A phenylalanine sits amid a spread of β-strands on this target, a pyridoxamine 5'-phosphate oxidase N-terminal domain-containing protein from Candidatus Tectomicrobia. Facing it is an 82-residue minibinder.

Target sequence: MAVPIPESHMRLLTEPIIAHLATIMPDGRPQVNPVWCDYDGTNVRVNAADDRQKSRNMVKRHYATVFLADGPYFWMEIRGRVIDVTKDGAMDHMHVMAKKYTGRDRYTPLREGETRVMYTIDPERVVVFGS

Starting binder: NKNVPEPVLSETVKVKYNGKDYWVAVTVTKKGNKYTAEFFVFPADGEDSDHILKFLQIEFFGDGDFDDFDFDFDIILDKIFR

In silico complex, binder last:
Amino acid sequence: MAVPIPESHMRLLTEPIIAHLATIMPDGRPQVNPVWCDYDGTNVRVNAADDRQKSRNMVKRHYATVFLADGPYFWMEIRGRVIDVTKDGAMDHMHVMAKKYTGRDRYTPLREGETRVMYTIDPERVVVFGS
Amino acid sequence: NKNVPEPVLSETVKVKYNGKDYWVAVTVTKKGNKYTAEFFVFPADGEDSDHILKFLQIEFFGDGDFDDFDFDFDIILDKIFR
Repeated sequence: MAVPIPESHMRLLTEPIIAHLATIMPDGRPQVNPVWCDYDGTNVRVNAADDRQKSRNMVKRHYATVFLADGPYFWMEIRGRVIDVTKDGAMDHMHVMAKKYTGRDRYTPLREGETRVMYTIDPERVVVFGS
Repeated sequence: NKNVPEPVLSETVKVKYNGKDYWVAVTVTKKGNKYTAEFFVFPADGEDSDHILKFLQIEFFGDGDFDDFDFDFDIILDKIFR
């Protein structure tokens, strides 16, 4: 069962704050990339093109960390398990993300033939900082 | 995408600090002339390398395109672990 997000820091997930996704390379080295994310009330969702290293890391290892900060003194680290990986509805999710982060109703793919994958991350541990 | 900074660097390096190894991931994003560098410190001498130990954010401005960031990780880690 997903750990709840503290109300004090919920705005870090709901506001258009760029998240940092940490995934694990095959040799154990973390990879950190800026990503869009949203929250469905239980899980964190991220979206990536299927040919990116972070996508391969999450498919191969089922762990990911989502880090959200509003300055250096107010942040949240969500340590999670990747519980779903789907192409179904992934473009619709990108439209939701475009609305959240840019105000536009639709996402325009950066590359022709881009395949999007939606990753659902179940929070197992949440660490917060600031007040 | 006026409100989304563009990524211009993402790398992870192993750094020895006070006799211990750490992974330090740095991401640099650019919005206009403003650069934001964000540093994440992970353990490198054990398991759970996705466990963020420390976070540091630095902002700076450039009047040209940067394609070679030369961070002094000893100074960065001193600031982080202070």

The structures are computed, and every effect on binding reflects a prediction model's judgment of the interface rather than a measurement.

At the outset, the binder's strands cover target H20, P30, V32 and F67, while its loop around position 50 reaches target I24, T65, E77 and R79. Each step makes substitutions in the current lead, initially the starting binder, and is compared with it. Only improvements are carried forward.

## Step 1: positions 25 and 55

What does A25I+F55D do? It ranks worse, and no reliable pose emerges. In the lead, binder A25 on strand 2 rests against target V32, and binder F55 on strand 4 lies on target F67 and A69. Isoleucine may crowd the first spot and aspartate would bring charge to the second, but both explanations are guesses.

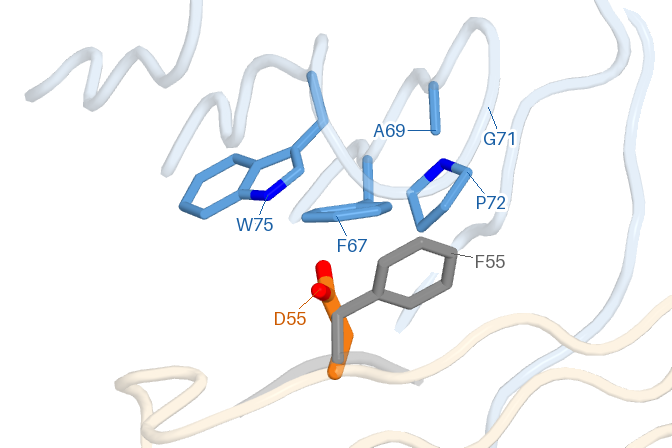
F55D overlaid on the lead's pose near target F67, A69 and W75, with the old side chain gray, the new one orange and target residues blue. These views use one predicted model apiece and draw its polar contacts as dashes; the discussion ignores those that don't recur across predictions.

## Step 2: positions 38 and 52

How does E38A+I52L fare? The pair is predicted to be neutral and is not kept. On strand 3, alanine gives up the glutamate's hydrogen bond to target H20. In the loop, leucine still touches target F67 and E77 but loses the backbone hydrogen bond to E77. New contacts from binder S10 to target N33, and from binder T27 and T29 to target P34, may compensate.

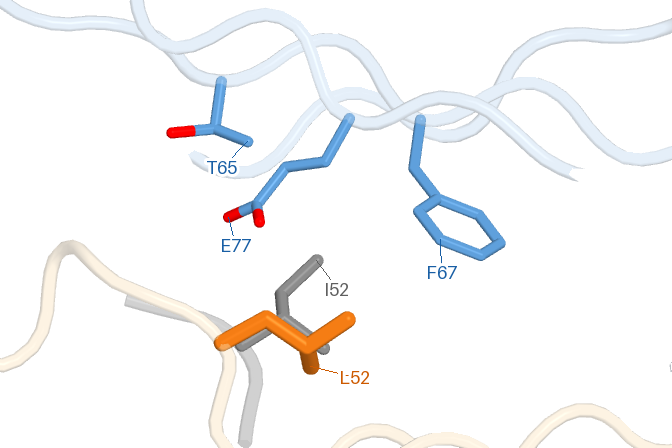
I52L beside target T65, F67 and E77.

## Step 3: positions 42 and 55

What comes of F42E+F55W? A weaker binder is expected, though the model cannot place it with confidence. Binder F42, on strand 3, had covered target A22, P30 and V32, a nonpolar patch that probably suits glutamate poorly. The effect of the larger ring at 55 cannot be separated out.

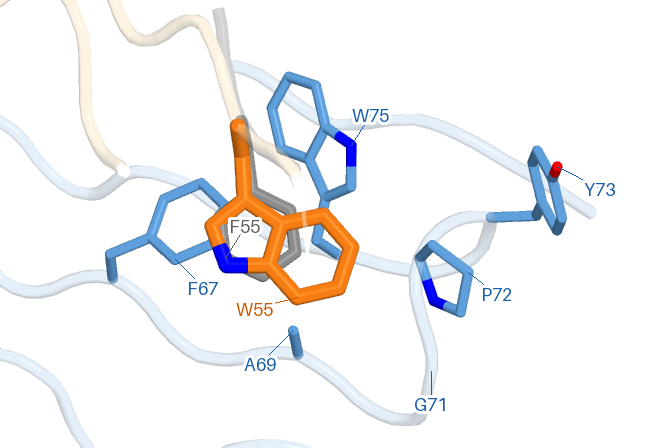
F55W overlaid on the lead's pose near target F67, Y73 and W75.

## Step 4: positions 42 and 55

And F42T+F55L? This also ranks worse, again without a dependable pose. Neither substitution adds charge, but both replace a phenylalanine with something smaller. Lost coverage around target V32 and F67 is a plausible cause.

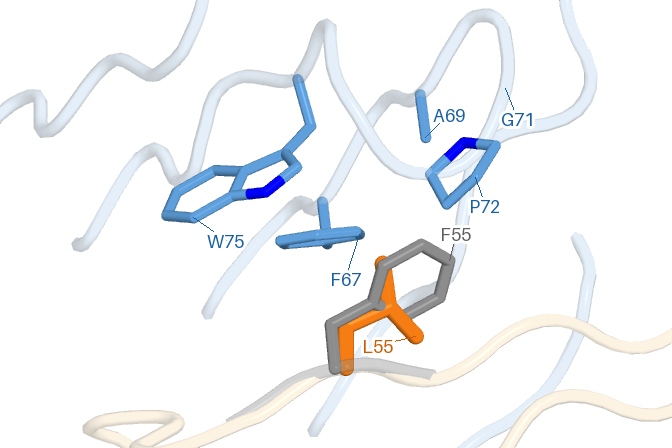
F55L overlaid on the lead's pose near target F67, A69 and W75.

## Step 5: positions 50 and 57

What happens with D50L+Q57M? It is predicted to be strongly beneficial and becomes the current lead. Binder D50 lay against target I24, with a backbone hydrogen bond to target T65. Leucine keeps both and also reaches target A22, T23, P30, Y63 and A64, apparently filling a largely nonpolar hollow. On strand 4, methionine settles on target G71 and P72, which glutamine only grazed.

Elsewhere, binder T27 gains a hydrogen bond to target H20 and binder F55 meets target W75, while binder S49 loses its bond to the backbone of target G28. Either substitution could contribute to the gain.

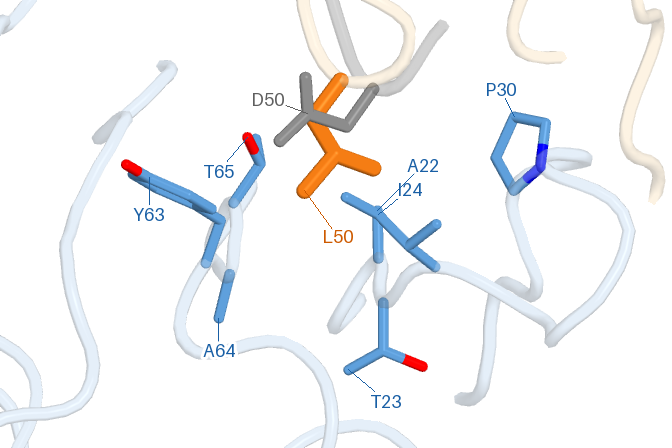
D50L among target A22, I24, P30, Y63 and T65.

## Step 6: positions 1 and 38

Where does N1S+E38I rank? It ranks better and takes over as the current lead. Isoleucine trades the hydrogen bond to target H20 for packing against it, suggesting that this histidine can serve as a surface for a nonpolar side chain. At the N-terminus, serine drops a faint contact with target T102, which binder V4 now touches. Binder F55 leaves target A69. The two substitutions' shares remain unknown.

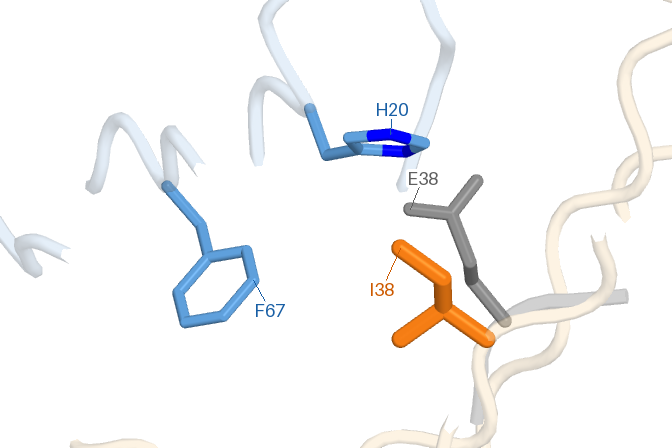
E38I beside target H20 and F67.

## Step 7: positions 4, 23 and 50

What is the effect of V4A+W23Y+L50D? The combination is predicted to be deleterious. Aspartate keeps the backbone bond to target T65 but none of leucine's packing, a likely cause. However, alanine in the N-terminal loop also loses target W36 and T102, retaining only Y101, and binder I52 slips off target T65. On strand 2, tyrosine covers target R29 and P30 as tryptophan did.

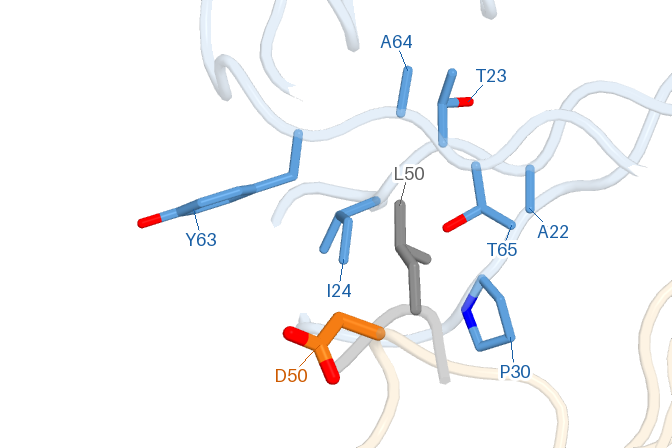
L50D among target A22, I24, P30, Y63 and T65.

## Step 8: positions 42 and 55

How does F42V+F55Y compare? It is expected to be a much weaker binder. Valine touches target P30 but no longer reaches A22 or V32, whereas tyrosine preserves the contacts with target F67 and W75. Binder L50 also loses target P30, and binder T12 its backbone bond to target R29. This points toward a gap at 42, although the added hydroxyl at 55 may cost something too.

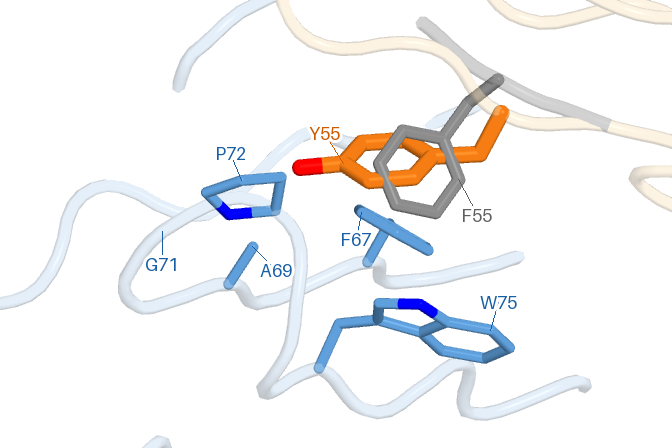
F55Y near target F67, P72 and W75.

## Step 9: positions 1 and 40

What follows from S1E+F40Y? The design ranks far worse. On strand 3, tyrosine keeps phenylalanine's contacts with target H20, V32 and F67 and adds a hydrogen bond to H20. Yet binder V4, S10 and A25 lose their contacts with target T102, N33 and V32, respectively. Glutamate merely brushes target L110, where serine had no lasting partner. Accommodating the hydroxyl may shift the binder's sheet.

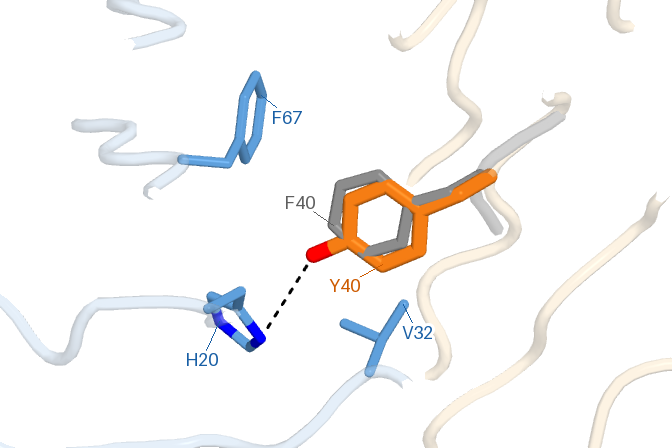
F40Y beside target H20, V32 and F67.

## Step 10: positions 40 and 52

What about F40Y+I52L? The pair is predicted to be strongly deleterious. Tyrosine again bonds to target H20, and the contacts with target T102 and N33 again disappear. Leucine loses target T65 and the backbone bond to target E77. Binder L50 leaves target P30, though binder S49 regains target G28. Since I52L was part of a neutral pair in an earlier design, tyrosine is the likelier cause.

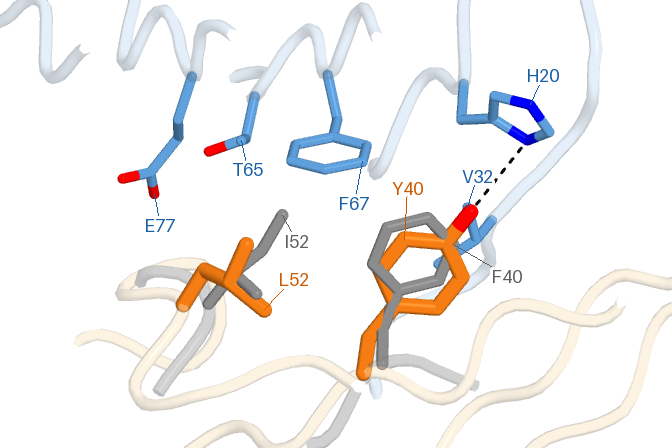
F40Y+I52L with target H20, V32, T65, F67 and E77.

## Step 11: positions 23, 42 and 57

How does W23F+F42M+M57Y turn out? It ranks worse. Phenylalanine at 23 still covers target R29 and P30, and tyrosine at 57 still covers target G71 and P72. Methionine at 42 retains target P30 and V32 but misses A22, while binder L50 and I52 lose target P30 and T65, respectively. A flexible chain at 42 may support the neighboring loop less well than a rigid ring.

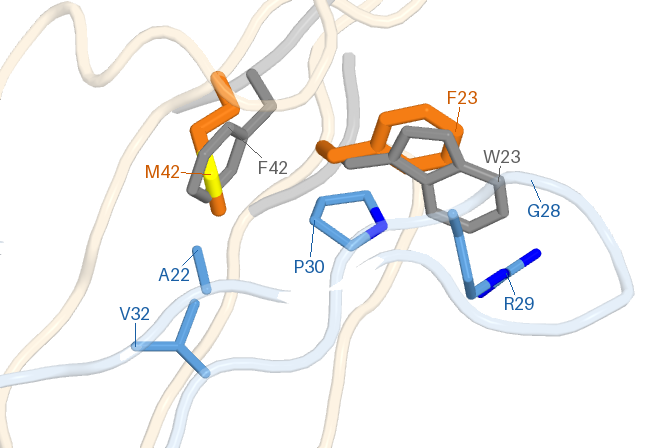
F42M+W23F around target A22, R29, P30 and V32.

## Step 12: positions 1, 12 and 23

What does S1H+T12L+W23Q bring? Much weaker binding is predicted. On strand 1, binder T12 had hydrogen bonds with target R29, through its own backbone, and with the backbone of target P30. Leucine keeps the packing but neither bond. Glutamine at 23 holds target R29 but loses P30, and binder L50 and I52 shed the same contacts as in step 11. Histidine at 1, like serine, has no steady partner, so the penalty probably arises around target P30.

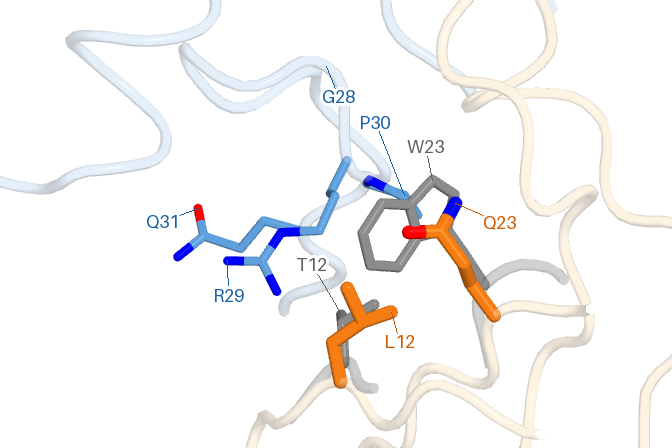
T12L+W23Q beside target G28, R29, P30 and Q31.

## Step 13: positions 25 and 40

Where does A25S+F40Y land? It ranks worse than the lead. Serine touches target V32 as alanine did, tyrosine again bonds to target H20, and binder T12 stops packing against target P30. F40Y has now accompanied a decline with three different partners, which suggests that the extra hydrogen bond does not repay the cost of fitting a hydroxyl here.

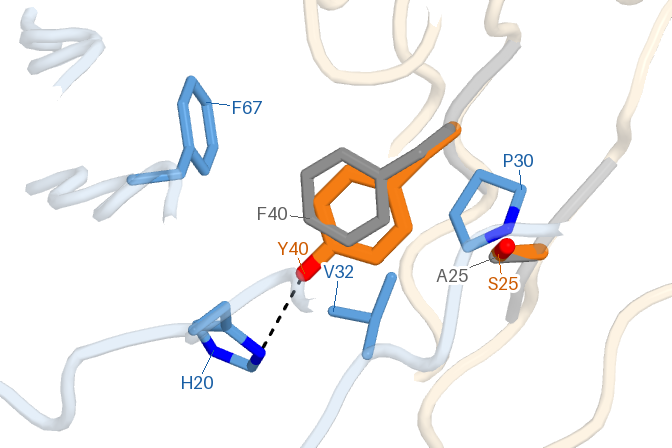
F40Y+A25S with target H20, P30, V32 and F67.

## Step 14: positions 10 and 40

What is the result of S10P+F40K? It is expected to be a far weaker binder, and its pose is unresolved. Binder S10, on strand 1, had hydrogen bonds to target N33 and the backbone of target V32. Proline has no hydrogen-bond donor and tends to disrupt strands, while lysine would put a charge between target V32 and F67. Either could be responsible.

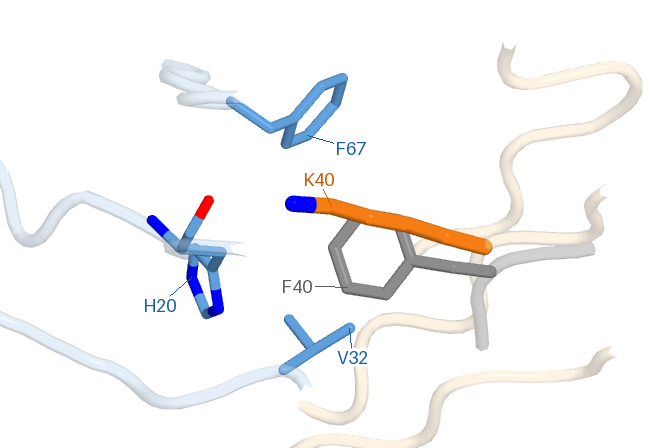
F40K overlaid on the lead's pose near target H20, V32 and F67.

## Step 15: positions 5, 43 and 49

How does P5V+P43D+S49P perform? It is predicted to be beneficial and becomes the current lead. In the loop, proline at 49 rests on target I24, where serine had no consistent contact, and may also stiffen the chain beside binder L50. Valine at 5, near the N-terminus, touches target I18 just as proline did. Position 43 on strand 3 has no steady target contact before or after, so contacts cannot explain any part it plays.

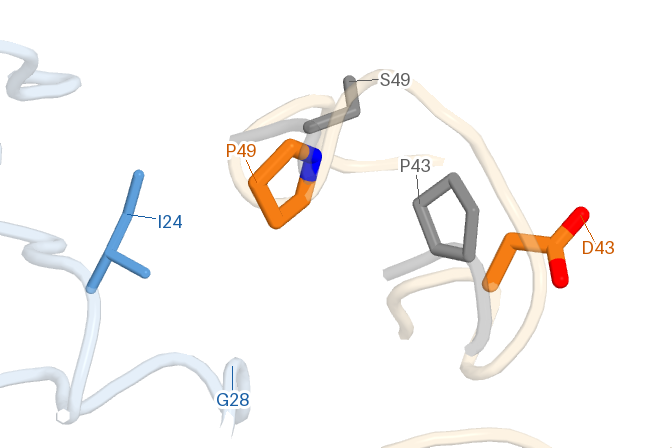
S49P+P43D with target I24 and G28.

## Step 16: positions 23 and 25

What does W23L+A25L change? The design ranks far worse. Leucine at 23 still touches target R29 and P30, and leucine at 25 extends beyond target V32 to P30 and Q31. However, binder T12 loses its packing on target R29 and its bond to the P30 backbone, and binder I52 stops packing against target E77. Extra bulk at 25 may push its neighbors away, though losing tryptophan could also matter.

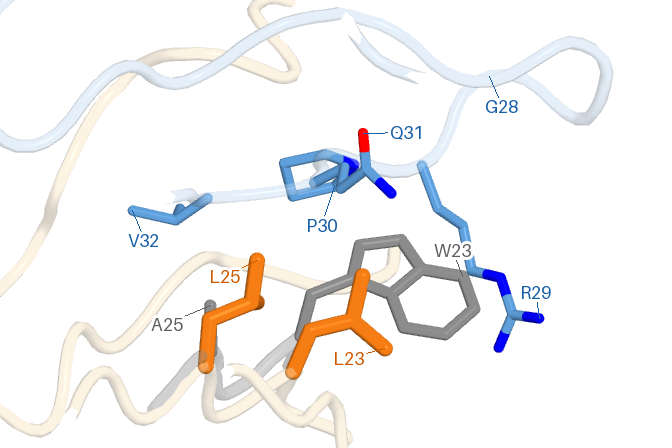
W23L+A25L beside target R29, P30, Q31 and V32.

## Step 17: positions 29 and 55

What happens with T29S+F55S? A strongly deleterious effect is predicted. On strand 2, serine lacks threonine's methyl group and loses target P34. Serine at 55 only skims target F67 and W75 and loses P72. Binder V4, S10 and T27 also lose contacts with target T102, N33 and P34, respectively. Both serines seem too small for these nonpolar surfaces.

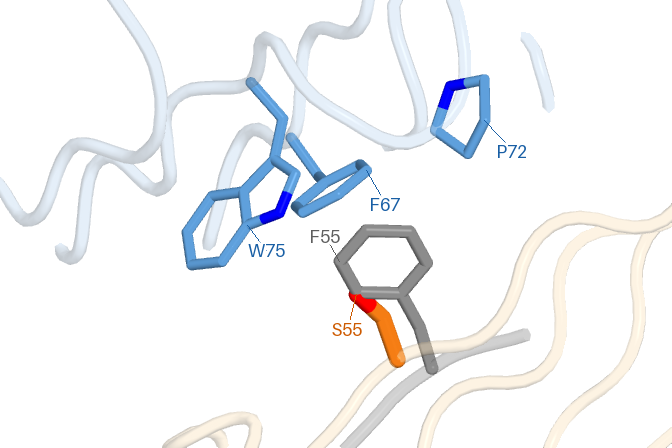
F55S near target F67, P72 and W75.

## Step 18: positions 50 and 52

How does L50D+I52H rank? It ranks worse, and the loop finds different partners. Position 50 abandons its hollow and target T65 for a backbone bond to target R125. Position 52 leaves target T65, F67 and E77 for W75 and V127. With both side chains more polar, the loop appears to lose its anchorage.

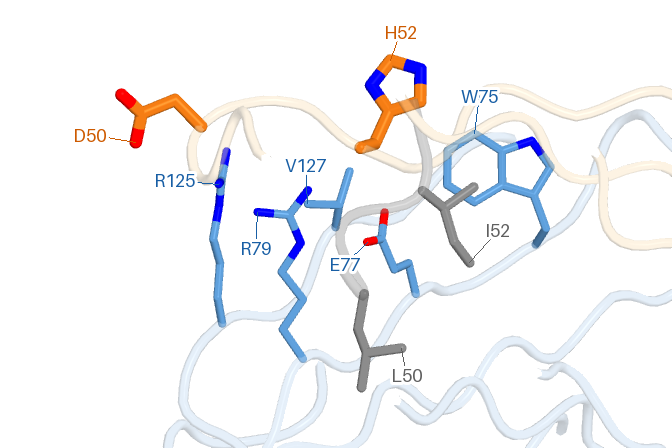
L50D+I52H, with the old binder overlaid on the new pose, near target W75, E77, R125 and V127.

## Step 19: positions 38, 55 and 57

What comes of I38V+F55L+M57A? A much weaker binder is expected. Valine still meets target H20, but leucine at 55 keeps only target F67, losing P72 and W75. Alanine at 57 falls short of target G71 and P72. Uncovering this patch is the likeliest explanation.

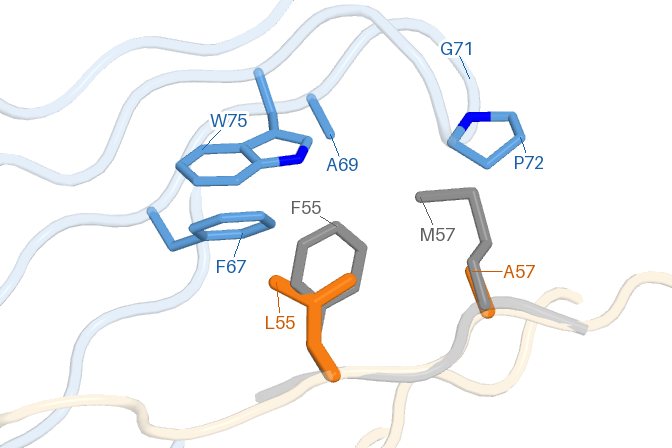
F55L+M57A near target F67, G71, P72 and W75.

## What the predictions favor

The best design is the lead from step 15, carrying N1S+P5V+E38I+P43D+S49P+D50L+Q57M. It ranks far better than the start, and its interface is modelled with confidence.

Final binder: SKNVVEPVLSETVKVKYNGKDYWVAVTVTKKGNKYTAIFFVFDADGEDPLHILKFLMIEFFGDGDFDDFDFDFDIILDKIFR

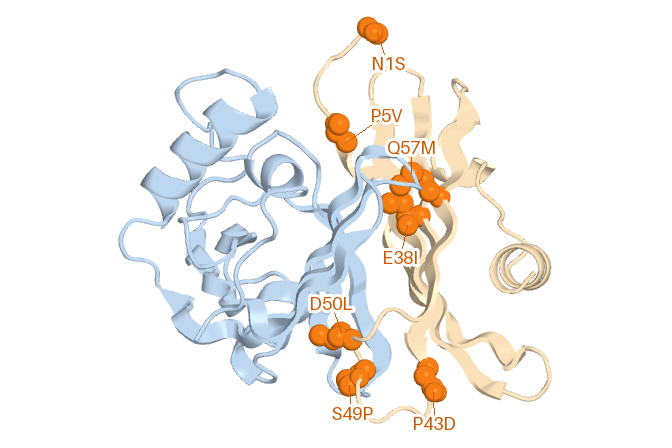
The final complex, with the target pale blue, the binder pale orange and side chains that differ from the start as orange spheres.

Because substitutions came in groups, the preferences at single positions are inferences. The predictions favor a broad nonpolar face: phenylalanines at binder 40 and 42 over target H20, P30, V32 and F67, with isoleucine at 38 against H20. In the loop, they favor leucine at 50 in the hollow by target A22, I24 and Y63, flanked by proline at 49 and isoleucine at 52. Phenylalanine at 55 and methionine at 57 cover the patch around target P72 and W75, and tryptophan at 23 lies over target R29 and P30.

Polar contacts border this face. Binder S10 and T12 hydrogen-bond along the target strand from R29 to N33, the binder's loop backbone bonds to target T65 and E77, and binder D48 forms a salt bridge with target R79.

The predictions argue against charge at 40, 42, 50 or 55, smaller side chains at 42 or 55, a hydroxyl on the ring at 40, bulk at 25, and removal of the hydrogen-bonding side chains at 10 and 12.